Biochemist: The target is a Streptomyces thioredoxin: MALLTVTDVSFDTEVLHASGPVALLFWAEWAGAAKLVRAHLETVSDEYADRLTPAVLDIDQNPGTLPRYEETAIPVLMFFRDGAVAGKRVGAQSEGQIREFLDSLL

The starting binder is a nanobody: QVQLVESGGGLVQAGGSLRLSCAASRSTSSVEYVGWYRQAPGKQRELVADIIPGKPPDYADSVKGRFTIARDNAKNTAYLQMNSLKPEDTAVYYCNAILLSETLEELWGQGTQVTVSS

Modelled complex:
């Protein structure tokens, strides 16, 4: 399924003030590992469509959000619930690792 | 330790063709991602083409219709066929792969020079 596109401008509204959990991937076109995680998130997200919002933020176009969480490398997949980070995964993740991560937090 | 080895670079006249190859030294890992990147002097490294199993290949706009990425899974090799080469294609070309065994392992090749003369 299509992932929600989040920007620096929309982050507070679409992620921090969302009514349900958000799984947000920080990515960029120049990072193969981030592109792979994006593809894996797209594949697994249909299984979670009624329980969370899968989303992406391109750090080249939106450089202001990831530094708020003291991360300097991508990919980073963060799980937001009630305006706070409930968990994160740094680096390349398989489909199974993404499922494990999401299941552990839902 | 797994290594990626690029080959096929060189000097070619504008309008010519080259075929780059990228081979992994270990044949038992699942290839989850292959991408070709390039970097010209004084410029940032940019994506040229990549392929993820189950999805169609993706290409930079500047190379669509001229370049083709392909995989030979039996040989653990990826190819970049570059046709209708232009002087602006001159760069060092790098292979990037992500392999899965028990964990994901990201690898970069050392690069191969492509020079297109006008």
């Amino acid at each position: 399924m299509a992932l929600l596109t989040v920007t620096d401008v929309s982050f507070d509204t679409e992620v921090l003030h969302a009514s349900g959990p958000v799984a947000l991937l920080f990515w960029a076109e120049w990072a193969g590992a981030a592109k792979l995680v994006r593809a894996h998130l797209e594949t697994v997200s249909d299984e979670y469509a009624d329980r969370l919002t899968p989303a992406v933020l391109d750090i080249d176009q939106n450089p202001g959000t990831l530094p708020r969480y003291e991360e300097t490398a991508i990919p980073v997949l963060m799980f937001f619930r009630d305006g706070a980070v409930a968990g994160k995964r740094v680096g390349a993740q398989s489909e199974g690792q993404i499922r494990e991560f999401l299941d552990s937090l839902l | 330790q797994v290594q990626l080895v690029e080959s096929g670079g060189g000097l070619v006249q504008a309008g010519g063709s080259l075929r780059l190859s990228c081979a992994a030294s270990r044949s038992t890992s699942s290839v989850e991602y292959v991408g070709w990147y390039r970097q010209a002097p004084g410029k940032q490294r940019e994506l040229v083409a990549d392929i993820i199993p189950g999805k169609p290949p993706d290409y930079a706009d500047s190379v669509k219709g001229r370049f083709t990425i392909a995989r030979d899974n039996a040989k653990n090799t990826a190819y970049l066929q570059m046709n209708s080469l232009k002087p602006e294609d001159t760069a060092v070309y790098y292979c990037n792969a992500i392999l899965l065994s028990e964990t994901l392992e990201e690898l970069w090749g050392q690069g191969t020079q492509v020079t297109v003369s006008s």

Numbering each chain sequentially, without an antibody scheme, how does it sit?

Structural biologist: All structures and effects on binding here are computed guesses, presumably reasonable but unmeasured. The binder lies along a target helix. In CDR1, Glu32 meets target Leu36 and Tyr33 meets Gly32, while framework Tyr37 contacts target Trp30 and Gly32. In CDR2, Asp50 and Asp58 form salt bridges with target Lys35, Ile52 rests against the helix, and Lys55 pairs with target Glu42. In CDR3, Ile98 touches target Ala33 and Leu36, and Leu104 covers the target's Ala92 to Ser94 loop.

Biochemist: What does the first round give, with threonine in place of Asp50 and leucine in place of Ile98?

Structural biologist: Predicted affinity is lower. No reliable placement emerges, so the new contacts are unknown. Losing a salt bridge to target Lys35 is a plausible cause, but the reshaped side chain at 98 could contribute.

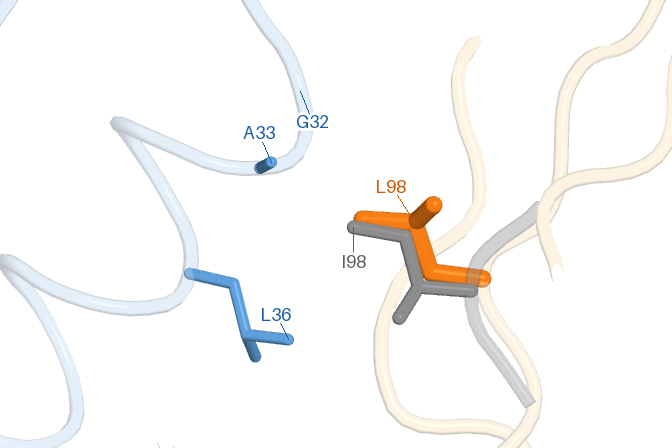
Leucine in place of Ile98 near target Gly32, Ala33 and Leu36, with the old side chain gray, the new orange and the target's residues blue. These views use one predicted model apiece and draw its polar contacts as dashes; the text follows the consensus of the predictions, so the two can differ.

Biochemist: And asparagine in place of both Asp50 and Asp58?

Structural biologist: This is predicted to impair binding greatly, and the complex is uncertain. Asparagine keeps aspartate's size without its charge, suggesting that target Lys35 needs a negative partner.

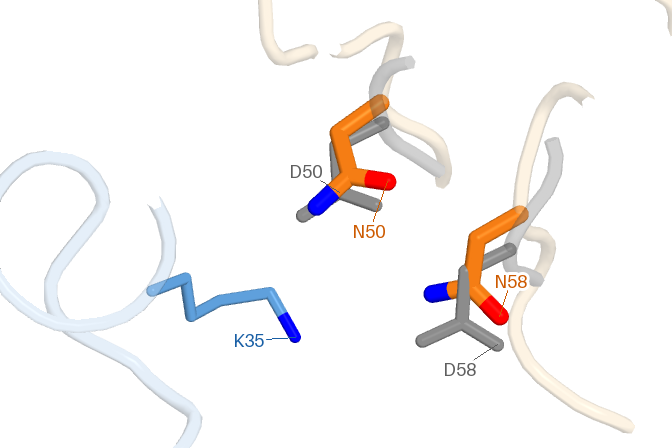
Asparagine in place of Asp50 and Asp58, with target Lys35.

Biochemist: Proline in place of Tyr33, with leucine in place of Asp50?

Structural biologist: Predicted affinity is far lower, with no dependable arrangement. Both the ring against target Gly32 and a charge beside Lys35 disappear, so either edit could be responsible.

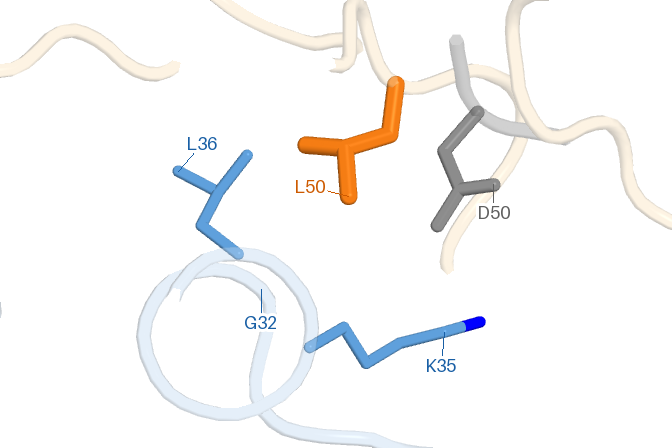
Leucine in place of Asp50, near target Gly32, Lys35 and Leu36.

Biochemist: Methionine in place of Glu32 and histidine in place of Asp50?

Structural biologist: The pair is predicted to be very damaging, again leaving the placement unresolved. Histidine, being mostly neutral, probably cannot replace the bridge to target Lys35, though its effect isn't isolated.

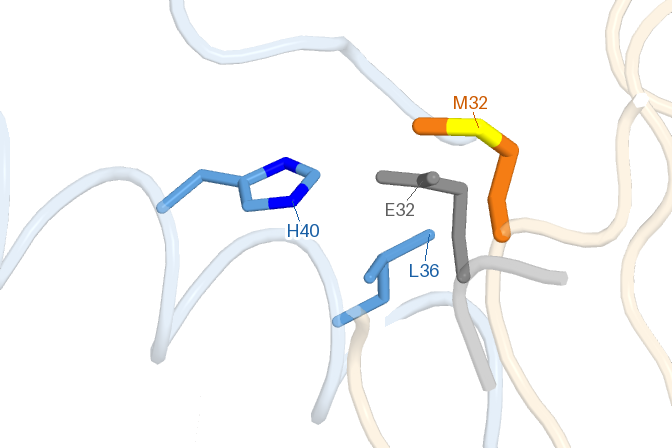
Methionine in place of Glu32, beside target Leu36 and His40.

Biochemist: What about tyrosine in place of Glu102, in CDR3?

Structural biologist: Predicted affinity is about unchanged. Neither residue keeps hold of the target, and the starting design remains the parent sequence.

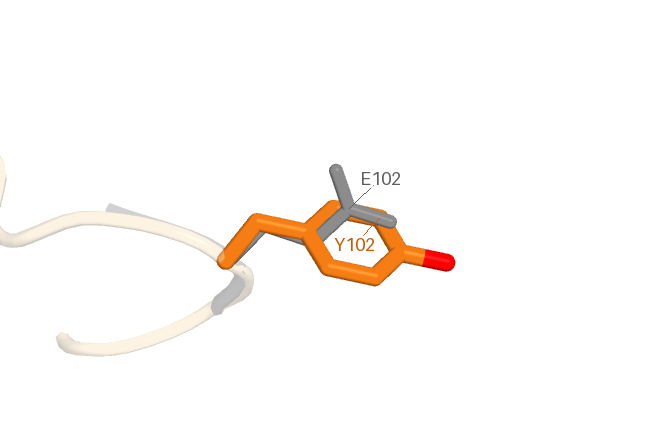
Tyrosine in place of Glu102, with no target residue close enough to draw.

Biochemist: And arginine in place of Lys55?

Structural biologist: It is predicted to improve binding and enters the parent sequence. Like lysine, arginine touches target Ala39 and pairs with Glu42, but it adds hydrogen bonds to Thr43 and the Ala39 backbone. Its broad guanidinium group apparently serves several partners at once.

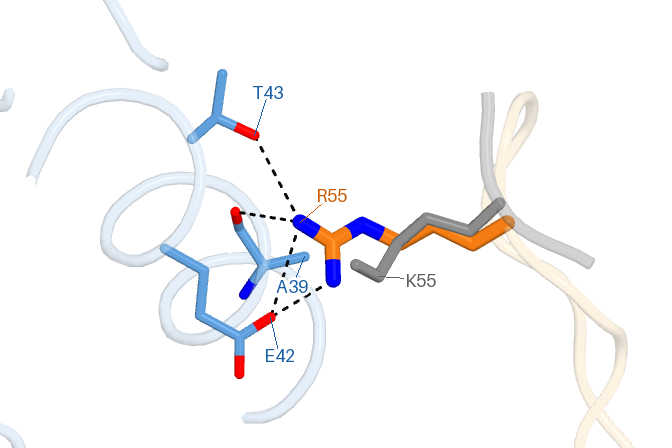
Arginine in place of Lys55, with target Ala39, Glu42 and Thr43.

Biochemist: Methionine in place of both Glu32 and Arg55?

Structural biologist: That design is predicted to bind more weakly. Met32 still meets target Leu36 but lacks the hydrogen bond Glu32 now makes to target His40. Met55 only grazes target Ala39, giving up arginine's salt bridge and hydrogen bonds. Either polar loss could matter.

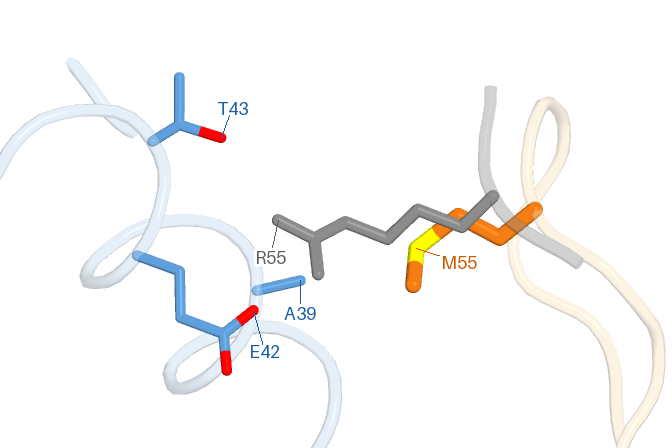
Methionine in place of Arg55, near target Ala39, Glu42 and Thr43.

Biochemist: How about valine in place of Tyr33?

Structural biologist: Predicted affinity is much lower. Valine touches target Leu36 instead of Gly32, and CDR2 contacts shift: binder Arg55 leaves target Ala39 and approaches the like-charged Arg38. The large ring may help seat the neighbouring loop.

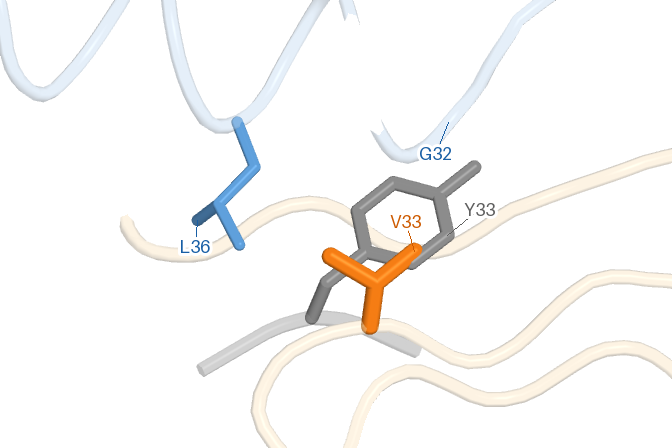
Valine in place of Tyr33, with target Gly32 and Leu36.

Biochemist: And glutamate in place of Tyr33?

Structural biologist: This too is predicted to impair binding severely, despite added framework contacts. Glutamate hardly reaches target Gly32. Glycine leaves its backbone exposed, and a flat ring probably covers that better than a small or charged side chain.

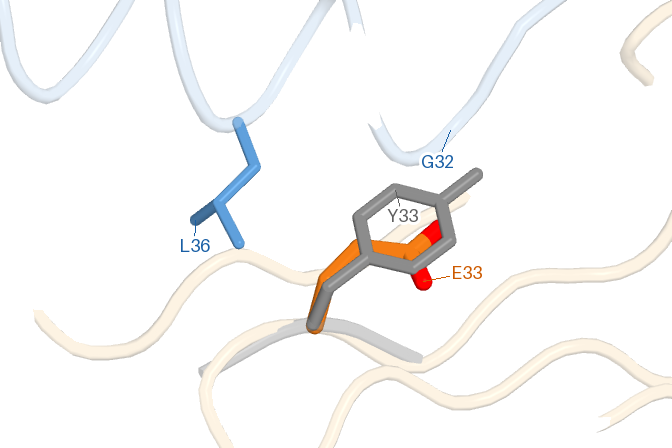
Glutamate in place of Tyr33, with target Gly32 and Leu36.

Biochemist: Methionine in place of both Asp50 and Arg55?

Structural biologist: The design is predicted to bind far more weakly and has no trustworthy placement. Neutral side chains cannot form the salt bridges to target Lys35 and Glu42, a likely explanation.

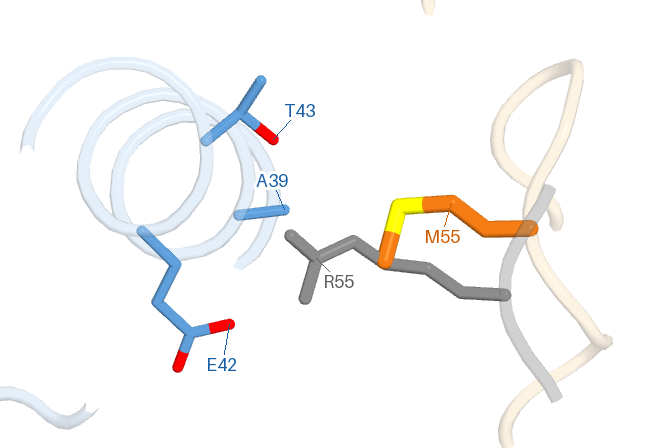
Methionine in place of Arg55, beside target Ala39, Glu42 and Thr43.

Biochemist: What of tyrosine in place of both Glu32 and Arg55?

Structural biologist: Predicted affinity is sharply lower. Tyr32 still engages target Leu36 and His40, and Tyr55 still reaches target Ala39 and Thr43. The bridge to Glu42 and the bond to Ala39's backbone vanish, which may explain it, although bulk at 32 could also hurt.

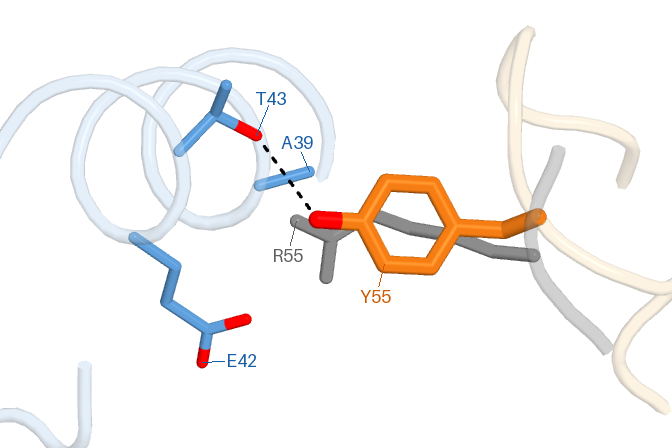
Tyrosine in place of Arg55, near target Ala39, Glu42 and Thr43.

Biochemist: In CDR3, glycine in place of Leu100 and tyrosine in place of Glu102?

Structural biologist: Together they are predicted to be advantageous, and both join the parent sequence. Position 100 makes no lasting contact before or after. Tyr102, however, now forms backbone hydrogen bonds with target Ser94 and Gln97, lies against Gly96 and Gln97, and hydrogen-bonds to target Glu100. Since tyrosine alone changes little in the earlier round, glycine may let the loop bend it into reach.

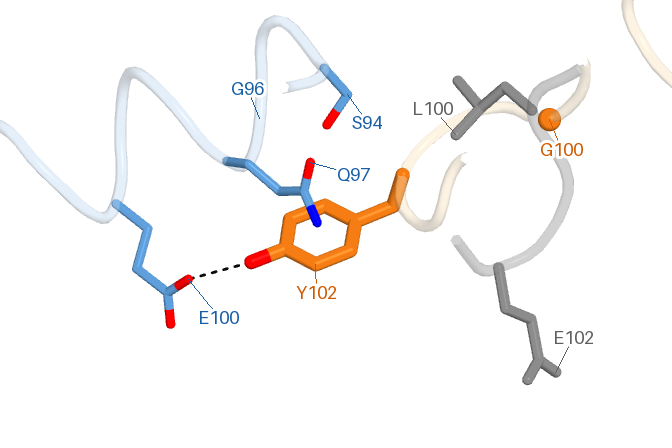
Glycine in place of Leu100 and tyrosine in place of Glu102, with the old binder overlaid on the new pose, near target Ser94, Gly96, Gln97 and Glu100.

Biochemist: Next door, methionine in place of Thr103?

Structural biologist: It is predicted to be tolerated, without gain, and isn't kept. Either side chain merely brushes target Gln97.

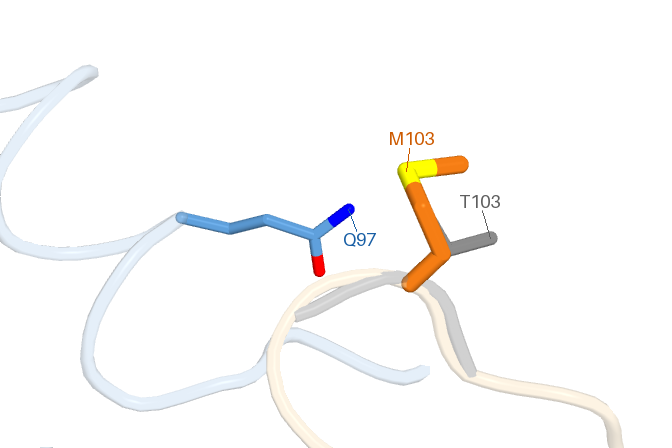
Methionine in place of Thr103, beside target Gln97.

Biochemist: And glutamine in place of Leu104?

Structural biologist: That is predicted to be highly damaging. Leucine covers target Ala92, Gln93 and Ser94, whereas glutamine retains only Ser94, and binder Glu32 loses its bond to target His40. This loop seems to prefer a nonpolar partner.

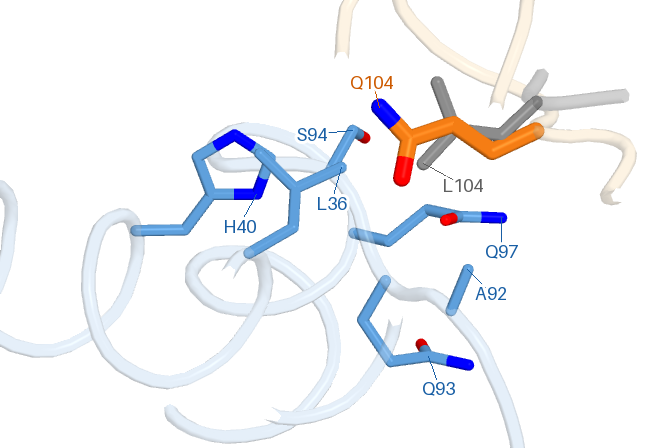
Glutamine in place of Leu104, with target residues including His40, Ala92, Gln93 and Ser94.

Biochemist: Tryptophan in place of Glu32, with valine in place of Ile98?

Structural biologist: Predicted affinity is far lower. Trp32 keeps target Leu36 but loses the His40 bond, while the smaller Val98 still meets target Ala33 and Leu36. Binder Tyr33 and Glu106 gain contacts, but Tyr102 lets go of target Ser94 and Gly96. Either edit might unsettle CDR3.

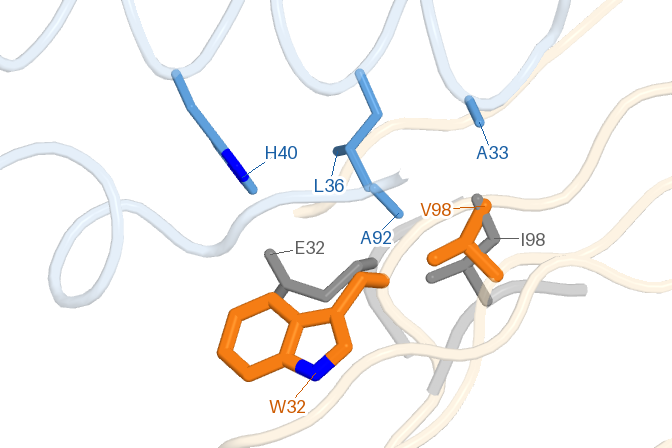
Tryptophan in place of Glu32 and valine in place of Ile98, among target Ala33, Leu36, His40 and Ala92.

Biochemist: Serine in place of Pro53, in CDR2, and tyrosine in place of Ile98?

Structural biologist: This design is predicted to bind more tightly and becomes the parent sequence. Tyr98 keeps target Ala33 and Leu36 and extends to Ala92, while binder Tyr33 and Ile52 touch more of the helix. A ring spanning helix and loop is a plausible reason. Neither residue at 53 holds the target, but removing proline could help indirectly.

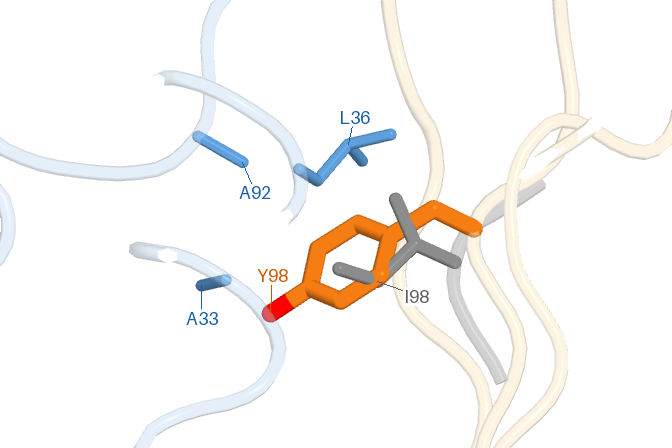
Tyrosine in place of Ile98, with target Ala33, Leu36 and Ala92.

Biochemist: Aspartate in place of Glu32 and serine in place of Tyr102?

Structural biologist: They are predicted to impair binding. Asp32 preserves the bond to target His40. Ser102 keeps the backbone bond to target Ser94 but loses Gly96, Gln97 and Glu100, and binder Arg55 loses target Thr43. The missing ring looks the likelier cause, though the edits aren't separated.

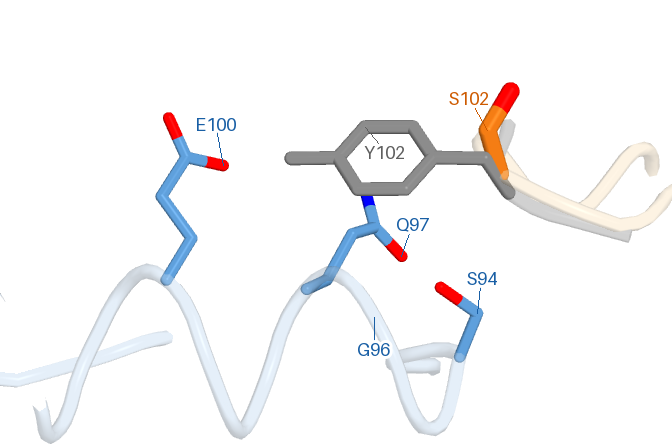
Serine in place of Tyr102, near target Ser94, Gly96, Gln97 and Glu100.

Biochemist: What about glutamine in place of Ile52?

Structural biologist: Predicted affinity is lower. Isoleucine lies across target Lys35, Leu36 and Ala39. Glutamine keeps Leu36 and hydrogen-bonds to the Lys35 backbone, which apparently doesn't repay the lost nonpolar contact.

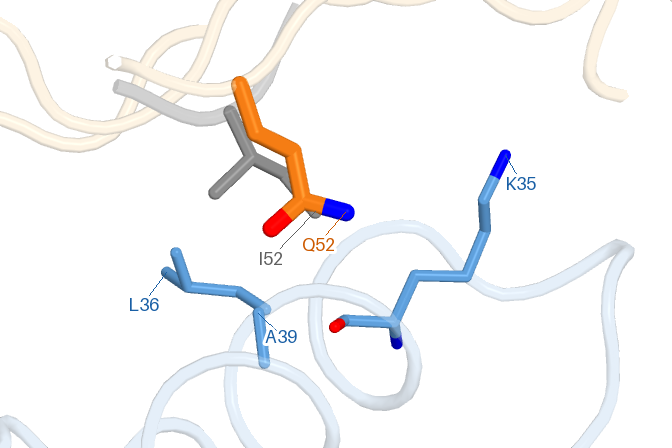
Glutamine in place of Ile52, with target Lys35, Leu36 and Ala39.

Biochemist: Tryptophan in place of Tyr33 and tyrosine in place of Thr103?

Structural biologist: Predicted affinity stays about level, so the parent sequence stands. Trp33 covers target Gly32 and Leu36 as tyrosine does, consistent with a preference for a ring, and position 103 still only skims target Gln97.

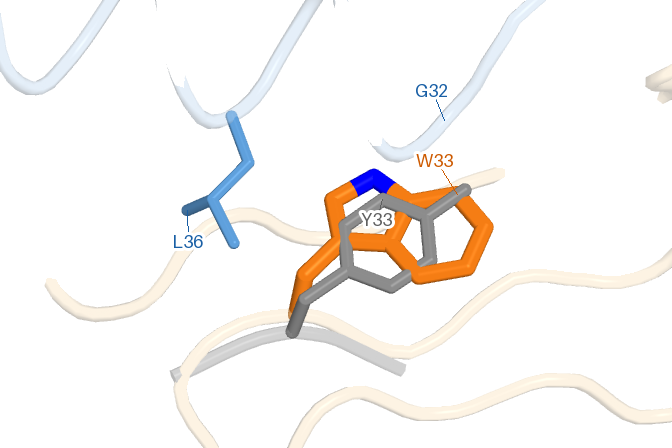
Tryptophan in place of Tyr33, beside target Gly32 and Leu36.

Biochemist: Which design comes out best?

Structural biologist: The one carrying Ser53, Arg55, Tyr98, Gly100 and Tyr102. It is predicted to bind far more tightly than the start, with a confidently modelled interface: QVQLVESGGGLVQAGGSLRLSCAASRSTSSVEYVGWYRQAPGKQRELVADIISGRPPDYADSVKGRFTIARDNAKNTAYLQMNSLKPEDTAVYYCNAYLGSYTLEELWGQGTQVTVSS

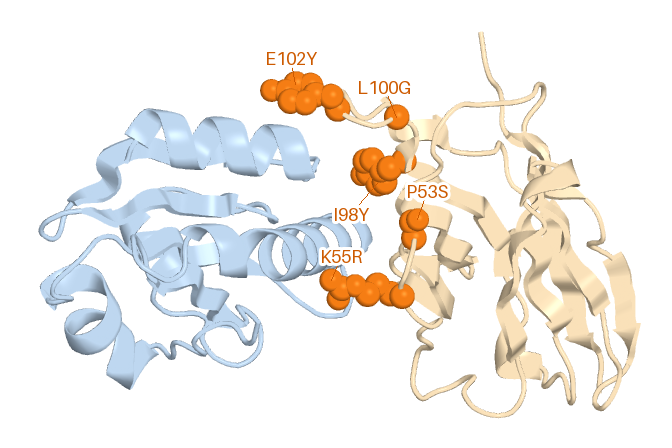
The final complex, with the target pale blue, the binder pale orange and the side chains that differ from the start as orange spheres.

Biochemist: So what does this target want from a binder?

Structural biologist: Along the helix, the predictions favor complementary charges: Asp50 and Asp58 for target Lys35, and Arg55 for target Glu42 and Thr43. They also favor an aromatic ring at 33 over target Gly32, and nonpolar Ile52 against the helix. Glu32 supplies a hydrogen bond to target His40, though it is never edited alone.

In CDR3, they favor Leu104 against the target loop, Tyr98 reaching target Ala92 (introduced alongside Ser53 in CDR2), and Tyr102, accompanied by Gly100, against the target helix bearing Gln97. Position 103 appears permissive.

They argue against glutamine at 52 or 104, valine or glutamate at 33, and neutralizing 50 or 55. Every design lacking either of those charges has lower predicted affinity, although each also carries a second edit.